The target is an acylphosphatase from an unclassified member of the Elusimicrobiota, and the chain shown may be one domain of it: MVESCHIIFKGRVQGVGFRYTVMDIARTYPVKGFVRNLITGDVEVKVEGEKKIIEDFIKSIEKEMKRYIRKSEIDWGEYSGEFSKFEVRF
The starting design is a minibinder of 69 residues: QQSVEERLERQEEEMRELFRQDLQALEERGGNSSDSRRDRRFFRSRFSRFMRNIRREYREIMRQQERRQ

Predicted starting complex, target first:
């Protein structure tokens, strides 16, 4: 089942290559969406795909960026179909 | 074929701009602590890895297109 997931990564997450890491991981999963820096200092990810795939995608990010992430706020929602690729937004 | 190359060039340009912004943010934070040096190494490592991976993906796409011809 295809779903949507919205994640806010909190911690020392900007200026450490977080967005590159997310982009690199996203290349290996059948997911679409975006990653961006928020003015609050957090990193936002919105991602759509199969639920298990999204779960594994998030786990990969958390494993690689463990020392920088203090908290991950994860909210699941309905598939929108609005994304054609995974990209960085500014 | 040119479309693939144009997409790679655009993606590389976007990622280099992201790299420049991150580097500027790191310089604004300053510091020569061991944490600061570790963050800069990790940042550079992740950028380099991503750039290598998108270039490898480009080469694979081009190889597949050549096989079909």
């Amino acid at each position: 089942m295809v779903e949507s997931c919205h994640i806010i990564f909190k911690g020392r997450v900007q200026g450490v290559g977080f967005r590159y890491t997310v982009m690199d991981i996203a290349r290996t999963y059948p997911v679409k969406g975006f990653v961006r820096n928020l003015i609050t200092g957090d990193v936002e990810v919105k991602v759509e795909g199969e639920k298990k795939i999204i779960e594994d995608f998030i786990k990969s990010i958390e494993k690689e960026m463990k020392r920088y992430i203090r908290k991950s706020e994860i909210d699941w929602g309905e598939y929108s179909g609005e994304f054609s690729k995974f990209e960085v937004r500014f | 074929q040119q479309s693939v190359e144009e997409r790679l060039e655009r993606q590389e340009e976007e990622m280099r701009e992201l790299f420049r912004q991150d580097l500027q943010a790191l310089e604004e934070r300053g510091g020569n602590s061991s944490d600061s040096r570790r963050d800069r190494r990790f940042f550079r490592s992740r950028f380099s890895r991503f750039m290598r991976n998108i270039r490898r993906e480009y080469r694979e796409i081009m190889r597949q297109q050549e096989r079909r011809q």
Every structure, contact and change in binding described here is a computational estimate, not a laboratory measurement.

Adding R49K to the binder should make binding much weaker, so the starting design remains the running best. Arg49 sits on helix 2 of the binder, where it forms salt bridges with two acidic target residues, Asp24 and Glu64. With Lys49 the binder can no longer be placed on the target with confidence, so no replacement contacts can be described. Lysine keeps the positive charge, which suggests that charge alone is not enough here; arginine's larger charged group may be better suited to serving two acids.

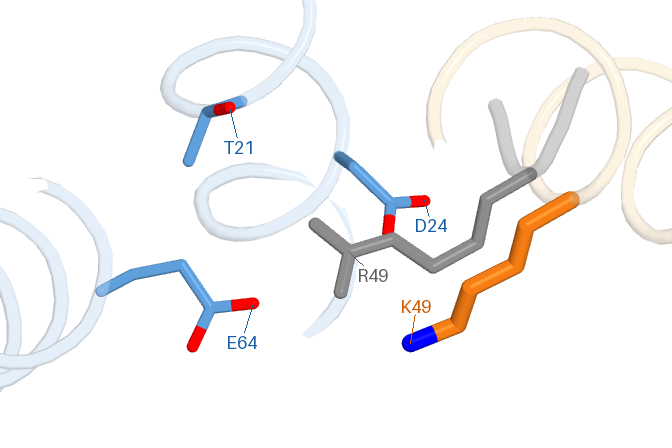
Close-up of R49K, with the old side chain in gray, the new one in orange and target residues Thr21, Asp24 and Glu64 in blue. In every panel, a dashed line is a polar contact in that particular model; some don't hold up in repeat predictions, and the text doesn't count them.

L18M, F42L and R46V, when placed together in the running best, are predicted to shift binding strongly and unfavorably, and all three are dropped. Leu18, on helix 1, packs against target residues Arg19, Tyr20, Val88 and Phe90, and its backbone hydrogen-bonds to Tyr20. On helix 2, Phe42 packs on Met65 and Tyr68, while Arg46 lies against Tyr20. The modelled position of the triple mutant is too uncertain to show what becomes of these contacts. F42L removes an aromatic ring from a site next to Tyr68, which may contribute, but the three mutations cannot be separated.

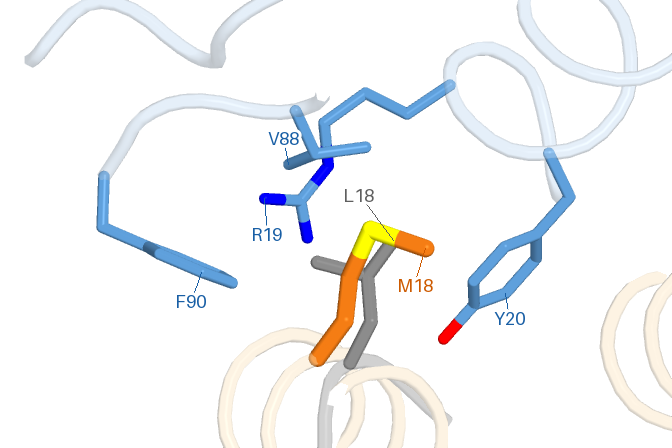
Close-up of L18M beside target residues Arg19, Tyr20, Val88 and Phe90.

The F19Y, D22T and R49N variant's engagement with the target likely fades by a large margin, and the running best is unchanged. Phe19 and Asp22 are on helix 1. Phe19 packs on the target's Tyr20 and also hydrogen-bonds to it through its backbone; Asp22 pairs with Arg19, hydrogen-bonds to Tyr20 and rests against Gly15. Arg49 holds Asp24 and Glu64 from helix 2. No reliable placement is predicted for the variant. Both D22T and R49N replace a charged side chain with a neutral one, so lost charge pairing is a plausible cause, though the share of each mutation is unknown.

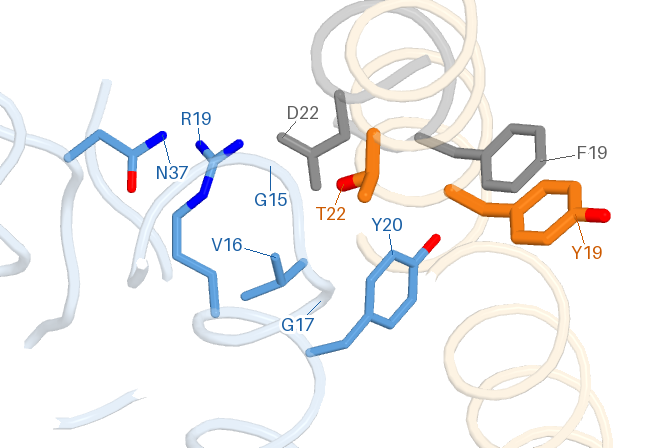
Close-up of F19Y and D22T, with target residues Gly15, Val16, Gly17, Arg19, Tyr20 and Asn37.

It is N53E that is being evaluated, and the resulting binder is predicted to be a far looser binder of the target than the running best, which stays as it is. Asn53, on helix 2, hydrogen-bonds to the target's Asp24 and packs on Arg27. Glu53 yields no dependable pose, so its own contacts remain unknown. The new side chain brings a negative charge to a site beside Asp24, and repulsion between the two acids is a likely reason, even with the positively charged Arg27 nearby.

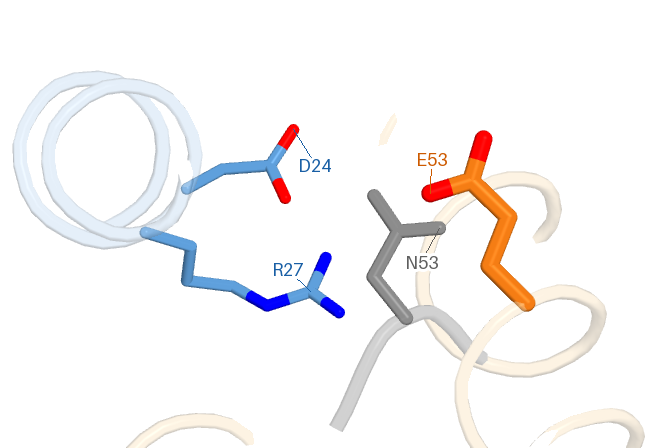
Close-up of N53E, with target residues Asp24 and Arg27.

Annotation // Q21V, D39Q, R46L and I54M // probably a much worse binder. None of the four is retained. Gln21, on helix 1, packs on the target's Phe90. The other three positions are on helix 2: Asp39 forms a salt bridge with Arg12, hydrogen-bonds to Tyr68 and packs on Val16 and Tyr68; Arg46 lies on Tyr20; Ile54 has only marginal contact with Arg27. The model is not confident where this variant sits. D39Q removes the negative charge that faces Arg12, which may be part of the problem, but three other mutations accompany it.

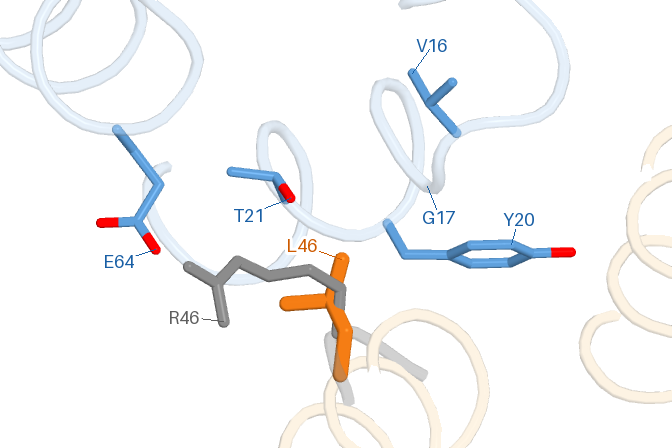
Close-up of R46L, with target residues Val16, Gly17, Tyr20, Thr21 and Glu64.

Entry for F19N, F42H, R46M and R49M; relative to the running best, binding is predicted to deteriorate severely, and the mutations are discarded. Before the change, Phe19 on helix 1 packs on Tyr20, Phe42 on helix 2 packs on Met65 and Tyr68, Arg46 covers Tyr20, and Arg49 pairs with Asp24 and Glu64. Afterwards the binder has no trustworthy position. F19N exchanges a greasy side chain for a polar one, and R49M removes the charge facing two acids; either could weaken the interface, and the combination does not show which matters more.

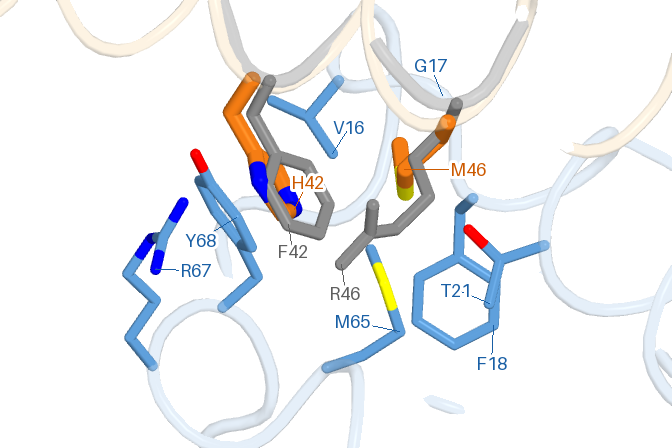
Close-up of F42H and R46M, with the variant laid onto the earlier design's pose and target residues Val16, Gly17, Phe18, Thr21, Met65, Arg67 and Tyr68 drawn.

Adding E14R, F19Y, R29N and F50M to the binder should make binding much weaker, and the running best carries on without them. Three of the positions are on helix 1: Glu14 has only slight contact with the target's Phe90, Phe19 packs on Tyr20, and Arg29 hydrogen-bonds to the backbone of Gln14. Phe50, on helix 2, packs on Met23, Asp24 and Arg27. The variant's pose is unreliable, so the new side chains cannot be assigned partners. R29N shortens the side chain that reaches Gln14, a possible but unproven cause within this group.

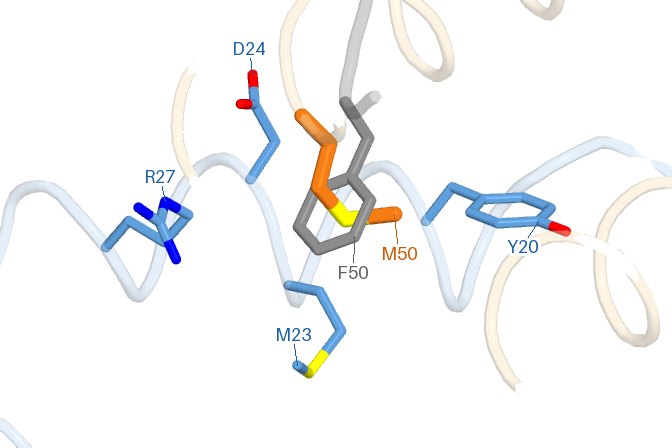
Close-up of F50M, with target residues Tyr20, Met23, Asp24 and Arg27.

N53Y, when placed in the running best, is predicted to shift binding unfavorably, and Asn53 is kept. Here the binder does have a modelled position. Tyr53 still packs on the target's Arg27, but the hydrogen bond to Asp24 is gone. Elsewhere, Asp22 gains a hydrogen bond to the backbone of Gly17 and Phe43 moves its packing from Tyr20 to Gly17, while Leu26 loses Gly15 and Asp39 loses Val16. The bulk of tyrosine probably fits this position less well than the small, polar asparagine.

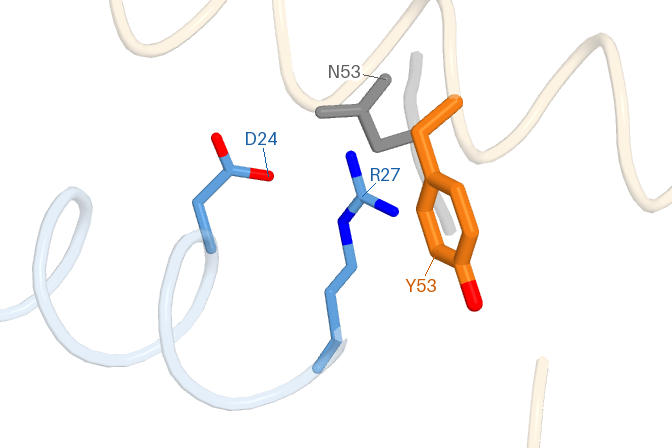
Close-up of N53Y, with target residues Asp24 and Arg27.

The D39M variant's engagement with the target likely fades, and by a large amount, so Asp39 stays. This helix 2 residue forms a salt bridge with the target's Arg12, hydrogen-bonds to Tyr68 and packs on Val16 and Tyr68. Methionine is the only change, and with it the binder has no confident placement. An uncharged side chain cannot pair with Arg12, and that loss is the most likely explanation.

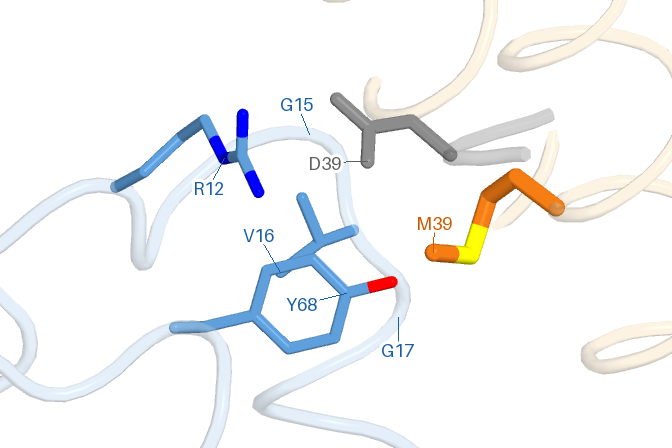
Close-up of D39M, with target residues Arg12, Gly15, Val16, Gly17 and Tyr68.

It is the combination of L18I, R38Q and F42Q that is being evaluated, and the resulting binder is predicted to be a looser binder of the target than the running best; none of the three is adopted. On helix 1, Ile18 keeps the packing on Arg19, Tyr20, Val88 and Phe90 but loses the backbone hydrogen bond to Tyr20. On helix 2, Arg38 lies against Arg67, a residue of like charge; Gln38 still packs there and adds a hydrogen bond. Gln42 trades packing on Met65 and Tyr68 for a hydrogen bond to Tyr68. Asp39 gains a salt bridge with Arg67 and Arg46 shifts from Tyr20 to Met65, while Leu26 loses Gly15 and Phe50 loses Arg27. The new polar contacts apparently do not make up for the packing lost, though the three mutations cannot be told apart.

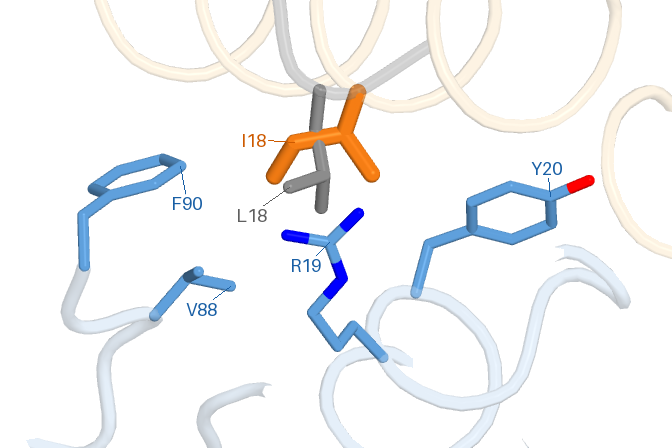
Close-up of L18I, with target residues Arg19, Tyr20, Val88 and Phe90.

Annotation // F42W, R46H and R49Y // probably a much worse binder. The running best stands. All three positions are on helix 2: Phe42 packs on the target's Met65 and Tyr68, Arg46 on Tyr20, and Arg49 pairs with Asp24 and Glu64. The variant cannot be positioned with any certainty. F42W keeps an aromatic ring but a bulkier one, whereas R49Y removes the positive charge facing the two acids. The latter is a reasonable suspect, but not one this combination can isolate.

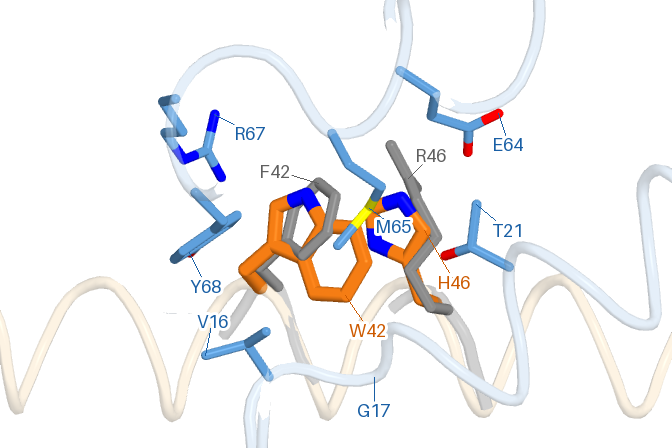
Close-up of F42W and R46H, with the variant laid onto the earlier design's pose and target residues Val16, Gly17, Thr21, Glu64, Met65, Arg67 and Tyr68 drawn.

Entry for L18Y, D39A and F50H; relative to the running best, binding is predicted to deteriorate severely, and the original residues are retained. Leu18 on helix 1 packs on Arg19, Tyr20, Val88 and Phe90; Asp39 on helix 2 pairs with Arg12 and contacts Val16 and Tyr68; Phe50, farther along helix 2, packs on Met23, Asp24 and Arg27. No firm pose emerges for the variant. As with other neutral replacements at position 39, alanine cannot pair with Arg12, which may account for part of the loss.

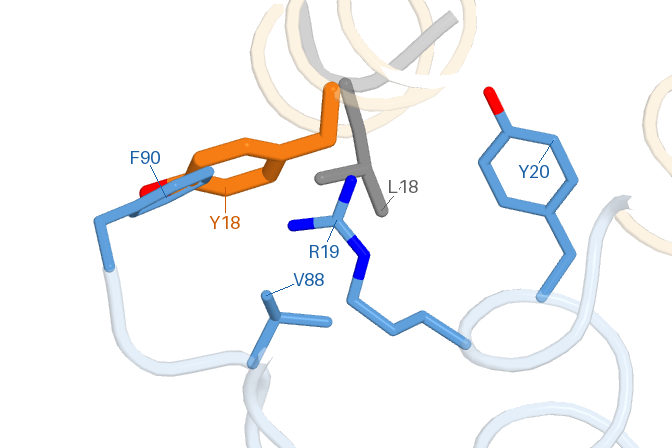
Close-up of L18Y, with the variant laid onto the earlier design's pose and target residues Arg19, Tyr20, Val88 and Phe90 drawn.

Adding D35R, F43A and E57H to the binder should make binding tighter, and all three mutations are carried forward in a new running best. They lie on helix 2. Asp35 has no steady contact with the target, whereas Arg35 packs on Arg12 despite their like charges. Ala43 keeps the packing on Val16 but gives up Tyr20. His57 loses the salt bridge that Glu57 makes with Arg27 and retains only slight contact. On helix 1, Asp22 gains a hydrogen bond to the backbone of Gly17, and Phe19 loses its backbone hydrogen bond to Tyr20. These contacts do not clearly explain the gain, and no single mutation can be credited with it.

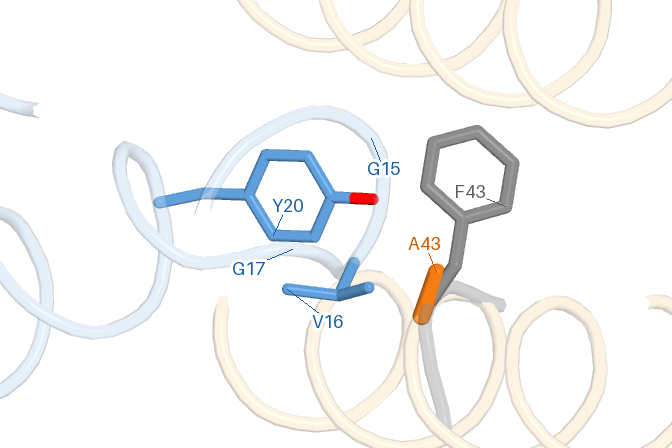
Close-up of F43A, with target residues Gly15, Val16, Gly17 and Tyr20.

A25I, when placed in the running best, is predicted to shift binding favorably, and Ile25 joins the design. Position 25 is on helix 1. The original alanine makes no steady contact with the target; isoleucine packs on Gln14 and Gly15. As the only mutation, it can be credited with the predicted gain, probably because a larger nonpolar side chain covers a surface that alanine is too small to reach.

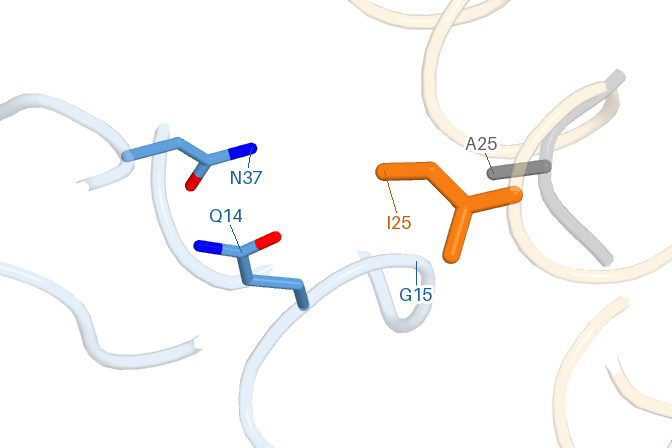
Close-up of A25I, with target residues Gln14, Gly15 and Asn37.

The Q11F, Q21I, R35W and R38E variant's engagement with the target likely fades, and the running best keeps its four original residues. On helix 1, Phe11 packs on Met23, which Gln11 only grazes, but Ile21 has no steady contact where Gln21 hydrogen-bonds to Arg19. On helix 2, Trp35 has less contact with Arg12 than Arg35 does, and Glu38 loses a slight contact with Tyr68. Ile21 cannot replace the polar contact with Arg19, which may outweigh the added packing at position 11, but the effects remain entangled.

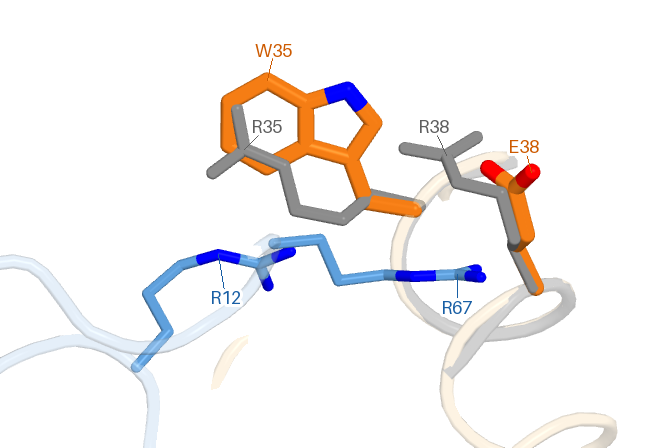
Close-up of R35W and R38E, with target residues Arg12 and Arg67.

It is the set D22K, R29L, F50L and I54E that is being evaluated, and the resulting binder is predicted to be a far looser binder of the target than the running best, which is left unaltered. On helix 1, Asp22 forms a salt bridge with Arg19, hydrogen-bonds to Tyr20 and to the backbone of Gly17, and packs on Gly15 and Tyr20; Arg29 hydrogen-bonds to the backbone of Gln14. On helix 2, Phe50 packs on Tyr20, Met23 and Asp24, and Ile54 lies at the edge of Arg27. The variant has no secure placement. D22K puts a positive charge where a negative one faces Arg19, so repulsion is a likely contributor among the four changes.

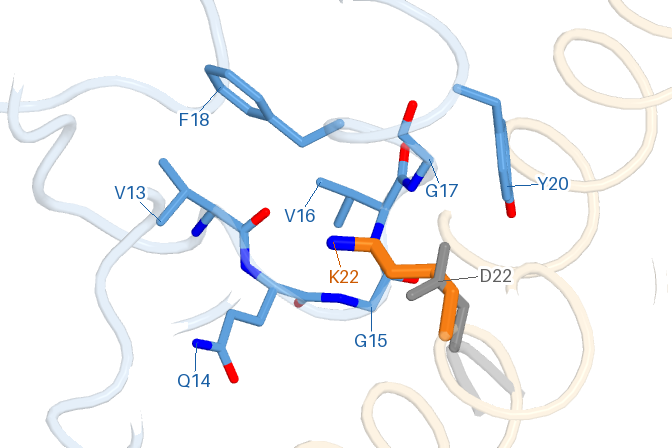
Close-up of D22K, with the variant laid onto the earlier design's pose and target residues Val13, Gln14, Gly15, Val16, Gly17, Phe18 and Tyr20 drawn.

Annotation // E14I, D22S, F50G and H57F // probably a much worse binder. All four are rejected. In the running best, Glu14 on helix 1 has slight contact with Val88, and His57 on helix 2 has slight contact with Arg27. Asp22 and Phe50 do more, the first through Arg19, Tyr20 and Gly17, the second by packing on Tyr20, Met23 and Asp24. In the variant none of the four new residues keeps a steady contact with the target. D22S removes a charge and F50G an entire aromatic side chain, so both may matter, but their shares are unresolved.

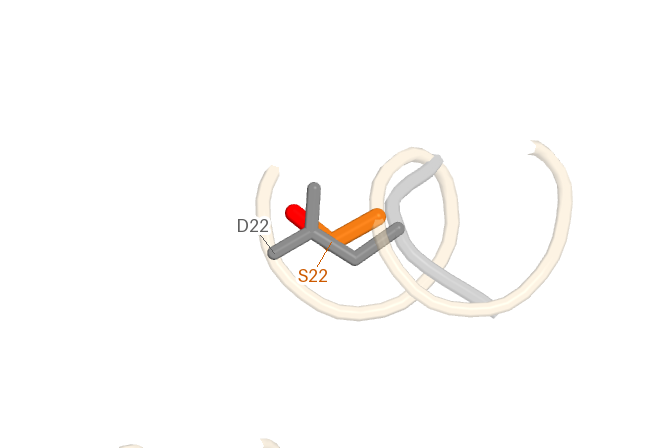
Close-up of D22S, with the old binder laid onto the new pose and no target residue close enough to be drawn.

Entry for R35E, D39Y and A43I; relative to the running best, binding is predicted to deteriorate severely, and the three helix 2 mutations are set aside. Several local contacts look sound: Glu35 forms a salt bridge with Arg12, Tyr39 hydrogen-bonds to Arg12 and packs on it and Tyr68, and Ile43 packs on Val16 and Gly17. Against this, Asp39's salt bridge with Arg12 is gone, Asp22 loses its hydrogen bond to Tyr20, and Phe50 no longer packs on Tyr20. These losses seem too modest to explain so large a drop, and the contacts leave the cause open.

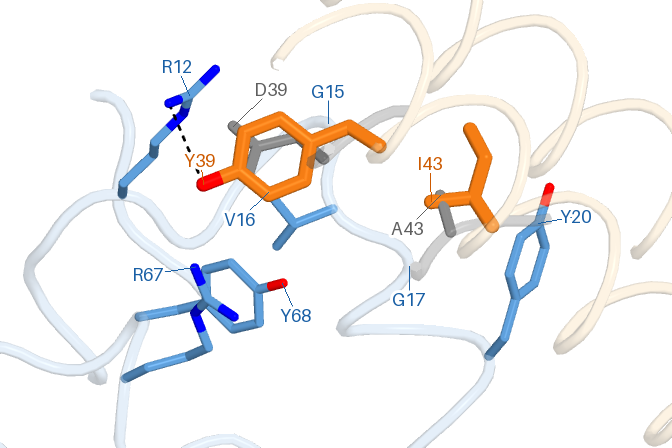
Close-up of D39Y and A43I, with target residues Arg12, Gly15, Val16, Gly17, Tyr20, Arg67 and Tyr68.

Adding F19L, R46Q, F50T and I54L to the binder should make binding tighter, and all four mutations enter the running best. Leu19, on helix 1, still packs on Tyr20. On helix 2, Gln46 replaces Arg46's packing on Tyr20 and salt bridge with Glu64 by hydrogen bonds to Thr21 and Glu64. Thr50 loses Met23 but keeps Tyr20 and Asp24, and hydrogen-bonds to the backbone of Tyr20. Leu54 packs on Arg27, which Ile54 only grazes. Met15 gains packing on Tyr20, Ala43 a backbone hydrogen bond to Tyr20, and Asn53 packing on Asp24, while Asp22 loses its hydrogen bond to Tyr20. The added polar contacts around Tyr20 and Thr21 may help, but the gain belongs to the four mutations as a group.

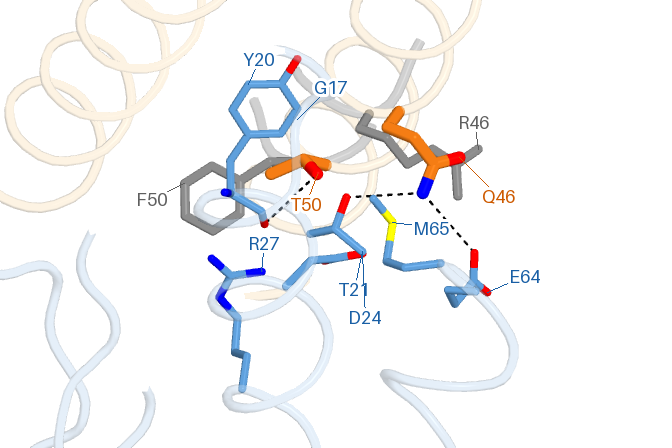
Close-up of R46Q and F50T, with target residues Gly17, Tyr20, Thr21, Asp24, Arg27, Glu64 and Met65.

This last variant is the overall best, and it is predicted to bind far better than the starting design. It carries F19L, A25I, D35R, F43A, R46Q, F50T, I54L and E57H: QQSVEERLERQEEEMRELLRQDLQILEERGGNSSRSRRDRRFARSQFSRTMRNLRRHYREIMRQQERRQ

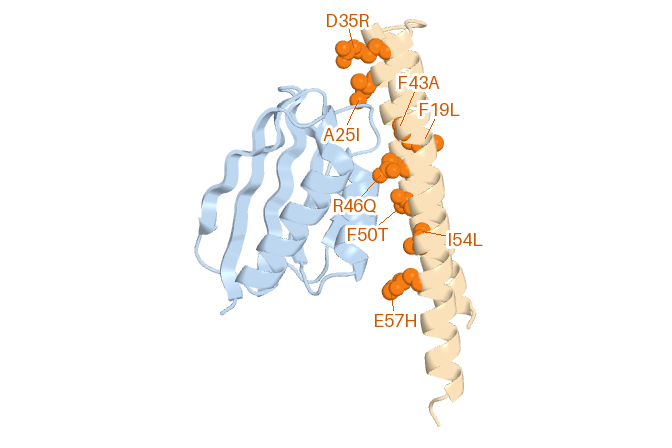
The whole final complex, with the target in pale blue, the binder in pale orange and the side chains that differ from the start shown as orange spheres.

Taken together, the predictions favor a two-helix binder that surrounds the target's Tyr20 and matches the charges around it. The best-supported requirements are on helix 2. Position 49 favors arginine, facing Glu64 and, in the earlier poses, Asp24 as well; even lysine alone is predicted to be much worse. Position 39 favors aspartate, which pairs with Arg12 and also contacts Tyr68; methionine alone is strongly disfavored, and the other neutral replacements appear only in losing combinations. Position 53 favors asparagine beside Asp24, with glutamate strongly disfavored and tyrosine disfavored, each tested alone.

On helix 1, position 25 favors a larger nonpolar side chain: isoleucine alone is predicted to improve binding by packing on Gln14 and Gly15. Other preferences on this helix are less certain, because they come from grouped mutations. Leucine at 18 suits the patch formed by Arg19, Tyr20, Val88 and Phe90. Aspartate at 22 suits Arg19, and arginine at 29 reaches the backbone of Gln14. Leucine at 19 is compatible with the best design, while tyrosine and asparagine there occur only in losing groups.

The same caution applies to the rest of helix 2. Phenylalanine at 42 packs on Met65 and Tyr68, and every replacement tried belongs to a losing group. Glutamine at 46 and threonine at 50 offer hydrogen bonds near Tyr20, Thr21 and Glu64, and leucine at 54 covers Arg27; these arrive together in a winning group. Alanine at 43 and arginine at 35 are also part of a favorable group, although arginine's closeness to Arg12 does not explain why.

What the predictions advise against is losing the negative charge opposite Arg12, placing an acid beside Asp24, or replacing the arginine that faces Glu64. They also caution against judging a mutation by its own new contact alone, since several variants gain a local hydrogen bond or salt bridge and are still predicted to bind less well.